Researcher: The target is a very-short-patch-repair endonuclease from the FCB group: MTKKQIIEIARQLRKQQTVSERKLWEILRGRKFLGLKFLRQHPIIYICNDKLHFFIADFYCAEKKIVLELDGKVHDSQKDRDQMRDYIINSMGLKVLRIKNEELLDIELVLERIKNFIESV

The starting binder is a nanobody, numbered sequentially along its chain: EVQLLESGGGEVQPGGSLRLSCAASGFTFSKKFMSWYRQAPGKQREWVSTIYPGGITDYAESVKGRFTISRDNAKNTLYLQMSSLRAEDTAVYYCAALDHRRWLGLPNDEAGPKYWGQGTLVTVKP

Modelled complex:
């Protein structure tokens, strides 16, 4: 797996977006939210055990080093995996906020959650 | 609810071929990272191959050049075409899905895939 392949995977994911992703993106794009630049479907690449690894952030803000993730799937209760993920994320200086798709029914509350998250970091 | 159902396993002679299928439901198939894993008797489950959106593929060194992973997004189906089969390929083969938004993206991470099928047995006769 190469960086070029990872960038192409991210490009393919950007060609399609869910209703939830579009709803939030229209508010975040173009620095419309708090004057901050957000990118969507952004690859975050790291090296672990001398191998190239990555994840694709739903929304990423480099200025604040934050990731926003929209989660519409059956919840994941595997705590050990989340601890390893959090360790890697924290070692890169990133903070992650997870937003459930059903929360987007009240977009004003979601935006307030995002604002408070950004201010608390 | 997420469901993954493997099929196509069976007995084959050394040098033979098999095609495994995995029917998927309960998620947006085209955006998922889809993988095959296998577990031989008495061994740990090991990664075999992953296919990403856009048709990008990756393979374990032990199967490179012999196995081909593919997907049909219209049918929500993952495939593994196995050729030049060897006795060491005898295993239960599992279909797996990984959310692209999680860090566990590469299959060599034991904690990576969240969703697993029940498996299909491939036996390569000695």
């Amino acid at each position: 797996m190469t960086k070029k392949q990872i960038i192409e995977i991210a490009r393919q994911l950007r060609k399609q977006q869910t209703v939830s992703e579009r709803k939030l993106w229209e508010i975040l794009r173009g620095r419309k939210f708090l004057g901050l630049k957000f990118l969507r479907q952004h690859p975050i690449i790291y090296i672990c055990n001398d191998k190239l690894h990555f994840f694709i952030a739903d929304f990423y803000c480099a200025e604040k080093k934050i990731v926003l993730e929209l989660d519409g799937k059956v919840h994941d209760s595997q705590k050990d995996r989340d601890q390893m993920r959090d360790y890697i994320i924290n070692s890169m200086g990133l903070k992650v906020l997870r937003i459930k798709n059903e929360e987007l029914l009240d977009i004003e509350l979601v935006l307030e959650r995002i604002k408070n998250f950004i201010e608390s970091v | 609810e997420v469901q993954l159902l493997e099929s196509g396993g069976g007995e084959v002679q050394p040098g033979g071929s098999l095609r495994l299928s995995c029917a998927a439901s309960g998620f947006t198939f085209s955006k998922k990272f889809m993988s095959w894993y296998r577990q031989a008797p008495g061994k740990q489950r090991e990664w075999v191959s992953t296919i990403y959106p856009g048709g990008i593929t990756d393979y374990a060194e032990s199967v490179k050049g012999r196995f081909t992973i593919s997907r049909d997004n219209a049918k929500n189906t993952l495939y593994l075409q196995m050729s030049s089969l060897r006795a060491e390929d005898t295993a239960v083969y599992y279909c797996a899905a990984l959310d692209h938004r999680r860090w566990l993206g590469l299959p060599n991470d034991e904690a990576g895939p969240k969703y697993w099928g029940q498996g299909t047995l491939v036996t390569v006769k000695p």

Modeller: All structures and effects here are predicted; none comes from a measurement.

Researcher: Binder Ala111, in CDR3, rests against target Arg81 and hydrogen-bonds to it through the backbone. What is the expected effect of p.Ala111Ser?

Modeller: It is expected to enhance binding, and this mutant becomes the reference. Serine keeps the hydrogen bond but not the packing, and the pose shifts. Binder His100, Arg101 and Arg102 gain hydrogen bonds to target Gln41, Arg85 and Arg81 respectively, while binder Trp103 loses its packing against Arg85. The benefit probably comes from that rearrangement.

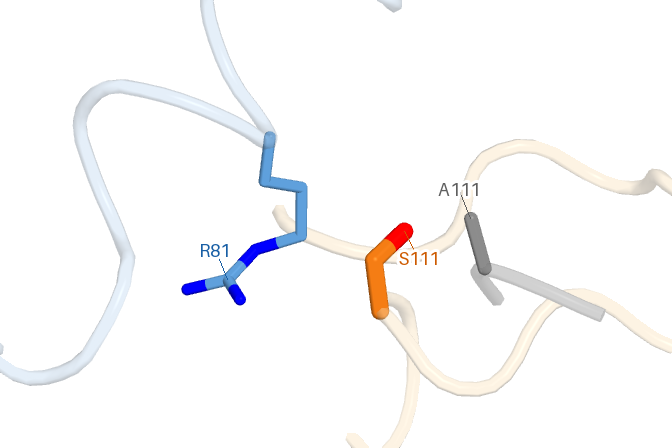
p.Ala111Ser beside target Arg81, with the old side chain gray, the new one orange and target residues blue. Throughout, dashed lines are the polar contacts of just the one model drawn; only those that persist from model to model count as bonds in the text.

Researcher: Binder Leu104, in CDR3, lies against target Arg81, Met84 and Arg85, with a backbone hydrogen bond to Tyr46. Should p.Leu104Phe bind worse than the reference?

Modeller: No, it is predicted to bind about the same, so leucine stays. Phenylalanine keeps those contacts, suggesting there is room for a ring, and binder Trp103 adds a hydrogen bond to the backbone of target Phe54.

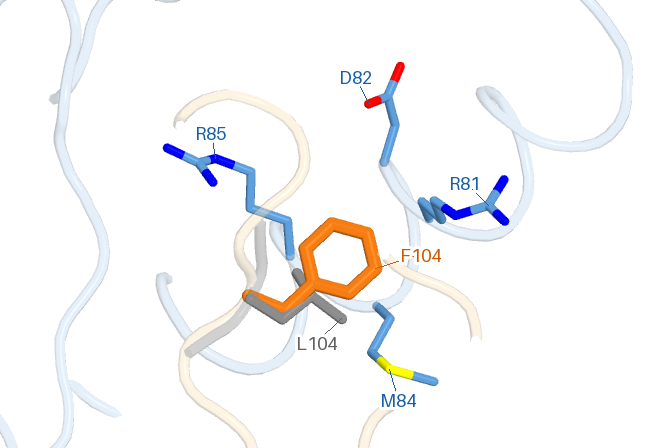
p.Leu104Phe with target Arg81, Asp82, Met84 and Arg85.

Researcher: Binder His100, in CDR3, touches target Leu13 and Ile56 and hydrogen-bonds to Gln41. Would p.His100Thr bind less well?

Modeller: No, about as well in the prediction, and the reference stands. Threonine makes no stable target contact, so histidine's interactions apparently add little in this pose.

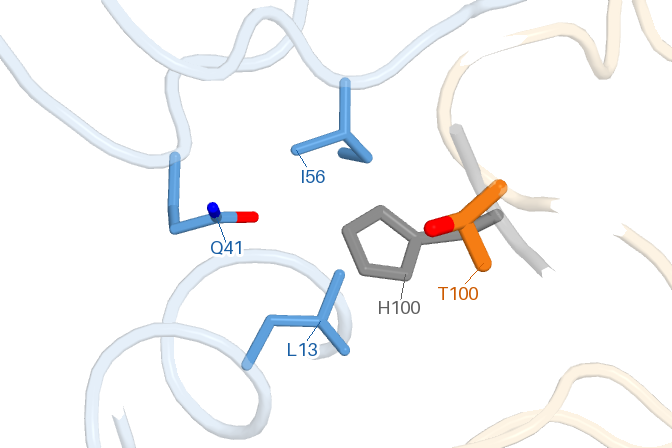
p.His100Thr with target Leu13, Gln41 and Ile56.

Researcher: Binder Gly54, in CDR2, only grazes target Gln12. Would you keep p.Gly54Lys or drop it?

Modeller: Drop it; predicted binding suffers. Lysine settles against Gln12, but binder His100 loses its hydrogen bond to target Gln41, and binder Trp103 and Leu104 lose contacts with target Arg85. The cost may lie in those distant CDR3 losses.

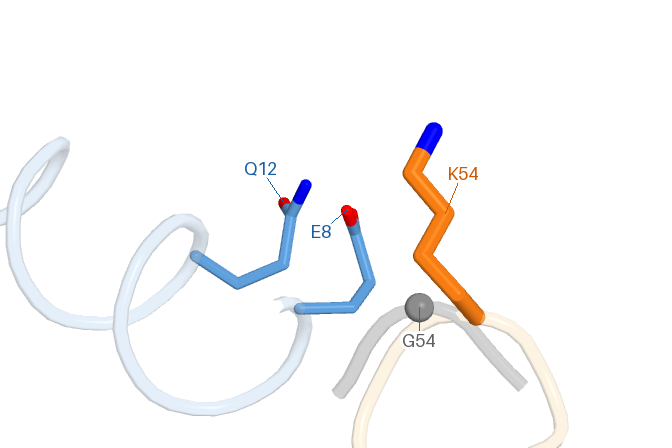
p.Gly54Lys with target Glu8 and Gln12.

Researcher: Binder Arg101, in CDR3, forms salt bridges with target Glu21 and Asp58, and its backbone hydrogen-bonds to Arg85. What should p.Arg101Thr do to binding?

Modeller: It is expected to have little effect, so arginine stays. Threonine only brushes target Asp58, Glu69 and Arg85. Perhaps the salt bridges barely repay the cost of taking charged groups out of water.

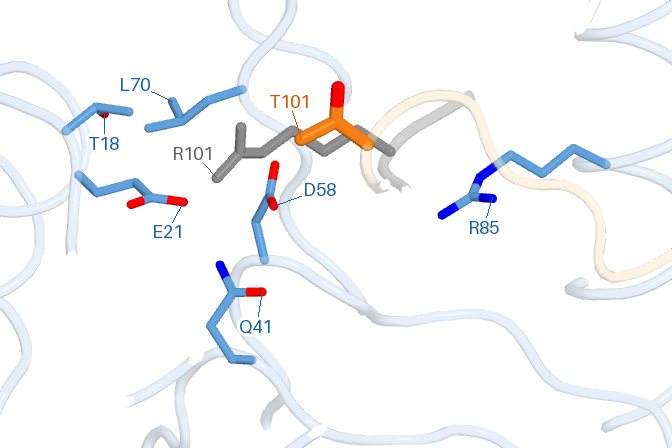
p.Arg101Thr with target residues including Glu21, Asp58 and Arg85.

Researcher: Binder Tyr52, in CDR2, sits against target Met1, Ile9 and Phe54. Should p.Tyr52Met bind better or worse than the reference?

Modeller: Far worse, by the prediction, so it is dropped. The mutant cannot be placed reliably on the target, leaving its contacts unknown. A flexible methionine is plausibly a poor substitute for a broad, rigid ring on this hydrophobic patch.

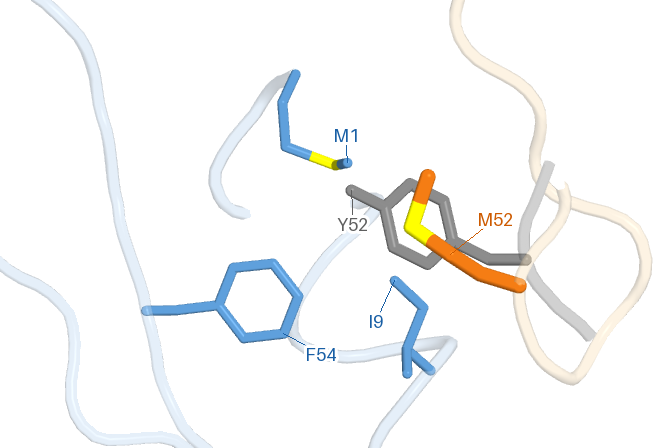
p.Tyr52Met with target Met1, Ile9 and Phe54.

Researcher: The binder's own Ile56, in CDR2, contacts target Met1 and the helix bearing Gln5, Glu8 and Ile9. Would p.Ile56Arg bind more or less well?

Modeller: It is predicted to bind much less well, and isoleucine stays. No trustworthy pose emerges. Although Glu8 offers an opposite charge, I infer that this site prefers a compact hydrophobic side chain.

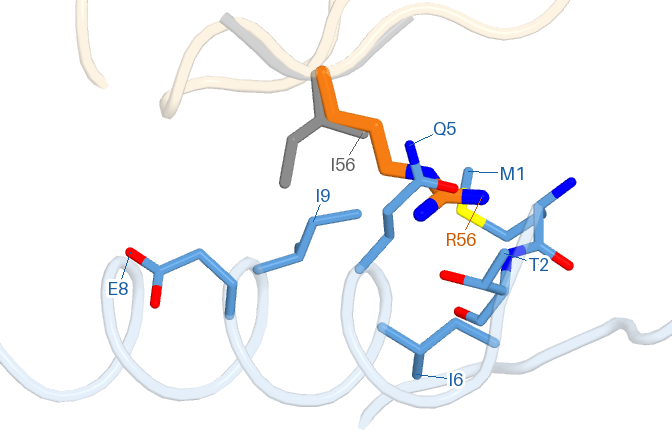
p.Ile56Arg laid onto the earlier design's pose, with target residues including Met1, Gln5, Glu8 and Ile9.

Researcher: Back to binder Arg101 and its salt bridges with target Glu21 and Asp58: would you keep or drop p.Arg101Lys?

Modeller: Either way; computed binding hardly shifts, so the reference stands. Lysine loses Glu21, keeps the Asp58 bridge and the backbone bond to target Arg85, and hydrogen-bonds to the backbone of target Leu70. Together with threonine, this suggests a tolerant position.

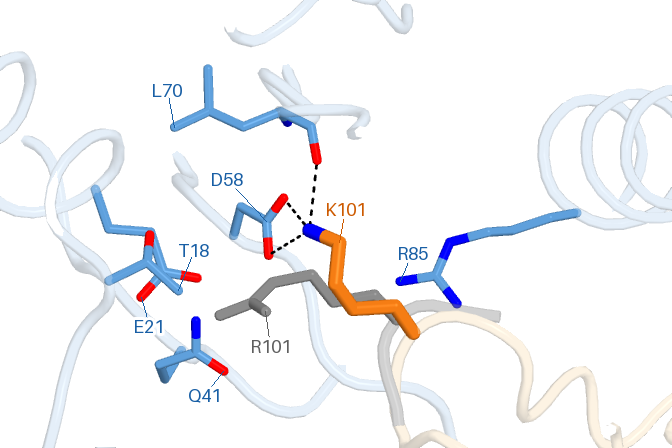
p.Arg101Lys with target residues including Glu21, Asp58, Leu70 and Arg85.

Researcher: Binder Gly112, in CDR3, scarcely reaches target Arg81. What effect do you expect from p.Gly112Ala?

Modeller: Essentially none on predicted binding, so glycine stays. Alanine's contact is just as faint, which probably explains why. Elsewhere, binder Trp103 gains a hydrogen bond to the backbone of target Phe54, while binder Pro107 leaves target His53.

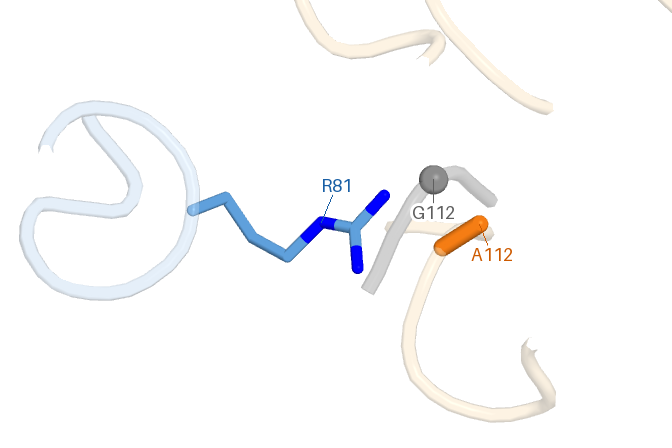
p.Gly112Ala with target Arg81.

Researcher: Binder Leu104 still meets target Tyr46, Arg81, Met84 and Arg85. Should p.Leu104Val bind worse than the reference?

Modeller: No, it is predicted to bind better, and it joins p.Ala111Ser in the reference. Valine trades those partners for target Phe54, packing against it and forming a backbone-to-backbone hydrogen bond. Binder His100 pairs likewise with target Ile56 and hydrogen-bonds to target Asp58, while binder Trp103 reaches target Tyr46. Backbone bonds to target Arg81 and Arg85 go, as does binder Pro107's contact with target His53. Valine favors extended backbones, so it may help CDR3 align with the target's strand in a way leucine and phenylalanine do not.

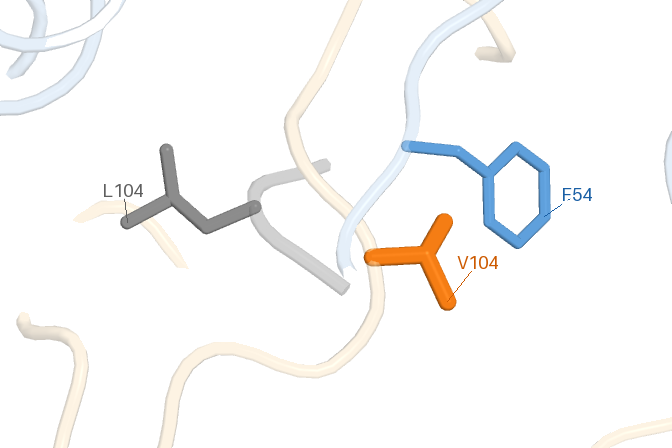
p.Leu104Val at target Phe54, with the old binder laid onto the new pose.

Researcher: Binder Gly54 still just skims target Gln12. Would p.Gly54Ser bind more or less well?

Modeller: Far less well, as modelled, so it is dropped. Serine lies against Gln12, and binder Asp58 meets target Met1. In CDR1, however, binder Ser30 loses its hydrogen bond to target Gln16, and binder Lys31 loses target Leu13 and Glu21. Those losses may account for the damage, though the contacts don't show why so small a change causes them.

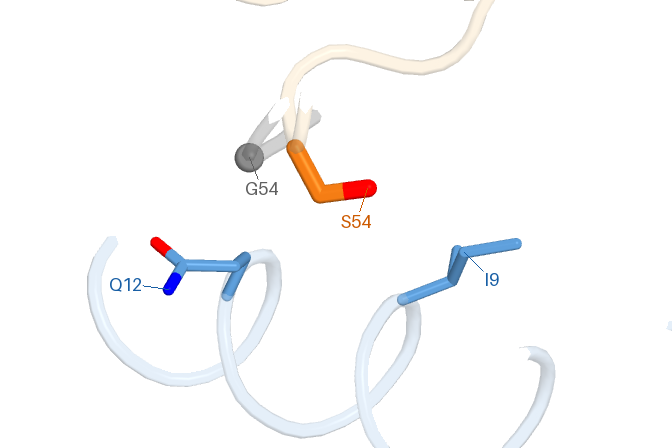
p.Gly54Ser with target Ile9 and Gln12.

Researcher: Binder Trp103, in CDR3, nestles among target Ile44, Tyr46, His53, Phe54, Phe55, Arg85, Ile88 and Ile89, and hydrogen-bonds to the Arg85 backbone. Keep p.Trp103Phe or drop it?

Modeller: Drop it; computed binding suffers. Phenylalanine retains most of the packing but loses Ile44 and the hydrogen bond. New contacts from binder Asp58 to target Met1 and binder Val104 to target His53 do not compensate. This pocket between strands and helix seems to suit the larger indole ring.

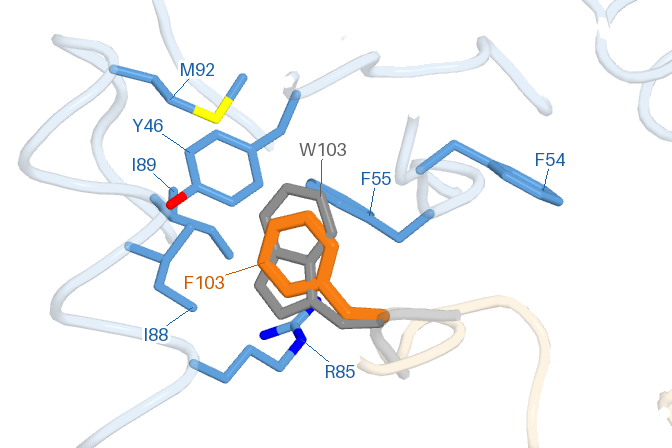
p.Trp103Phe with target residues including Tyr46, Phe55, Arg85 and Ile89.

Researcher: Binder Lys31, in CDR1, touches target Leu13 and Gln16 and forms a salt bridge with Glu21. What is the expected effect of p.Lys31Arg?

Modeller: It is expected to enhance binding and is carried into the reference. Arginine keeps those contacts, reaches target Thr18 and hydrogen-bonds to the backbones of Leu13 and Gln16. Its guanidinium group can serve several acceptors at once, which likely explains the gain, even as binder Trp103 loses its hydrogen bond to target Arg85.

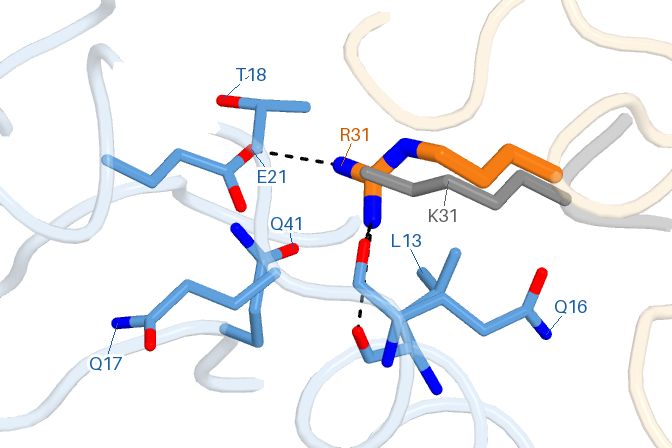
p.Lys31Arg with target residues including Leu13, Gln16, Thr18 and Glu21.

Researcher: Binder Gly54 remains in faint contact with target Gln12. Should p.Gly54Asn bind worse than the reference?

Modeller: No, the prediction is about the same, and glycine stays. Asparagine rests on target Ile9 and Gln12, and binder Ser30 gains a backbone hydrogen bond to target Gln16, but binder Ile56 loses target Glu8 and Ile9. These may cancel out. Size alone cannot explain why serine and lysine fare worse, and each change is made in a different reference.

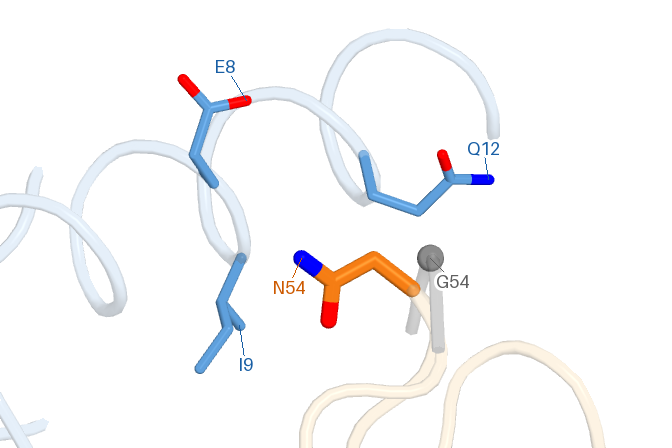
p.Gly54Asn with target Glu8, Ile9 and Gln12.

Researcher: Binder Trp103 fills the same pocket, now also touching target Met92. Would p.Trp103Val bind more or less well?

Modeller: Less well, according to the prediction, so tryptophan stays. Valine reaches only target His53, Phe55 and Arg85, and binder Arg102 loses its salt bridge with target Asp82. As with phenylalanine, the smaller side chain probably underfills the pocket.

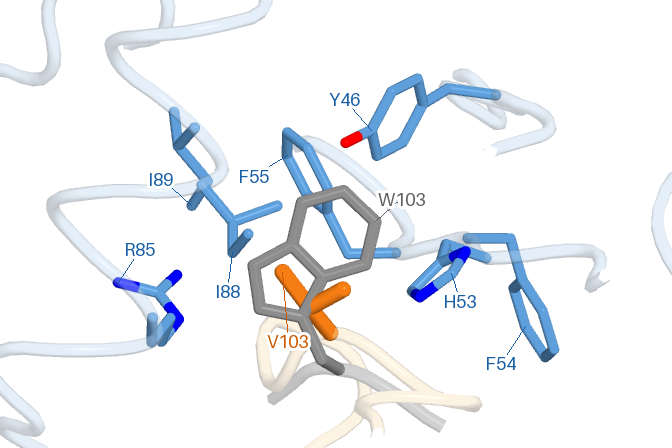
p.Trp103Val with target residues including Tyr46, His53, Phe55 and Arg85.

Researcher: Which design is best overall?

Modeller: It is p.Lys31Arg/p.Leu104Val/p.Ala111Ser, predicted to bind far better than the start, with a confidently modelled interface. Its sequence is: EVQLLESGGGEVQPGGSLRLSCAASGFTFSRKFMSWYRQAPGKQREWVSTIYPGGITDYAESVKGRFTISRDNAKNTLYLQMSSLRAEDTAVYYCAALDHRRWVGLPNDESGPKYWGQGTLVTVKP

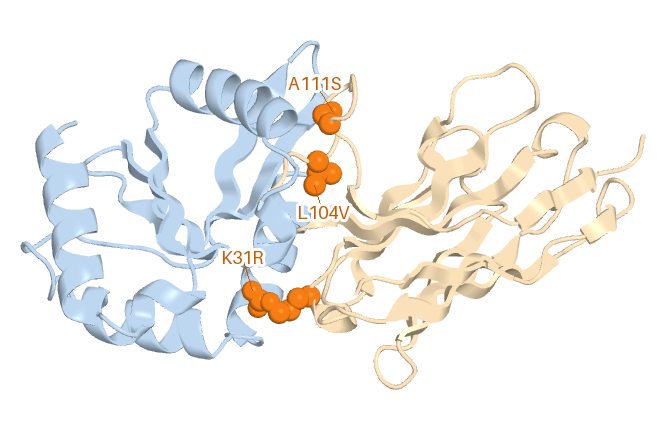
The final complex, with the target pale blue, the binder pale orange and the side chains that differ from the start as orange spheres.

Researcher: What does this target want from a binder?

Modeller: The predictions favor a large aromatic at binder position 103, with tryptophan filling the pocket around target Tyr46, Phe55 and Ile89. Beside it, they favor valine at 104 and serine at 111, in a CDR3 whose backbone hydrogen-bonds along the target strand from His53 to Ile56. The patch around target Ile9 suits an aromatic at binder 52 and a compact hydrophobic residue at 56. At binder 31, arginine serves both target Glu21 and the nearby backbone.

Binder positions 100, 101 and 112 tolerate the changes tried, at least before Val104 rearranges the loop's contacts. The predictions argue against shrinking binder Trp103, putting methionine at 52 or arginine at 56, and replacing Gly54 with serine or lysine.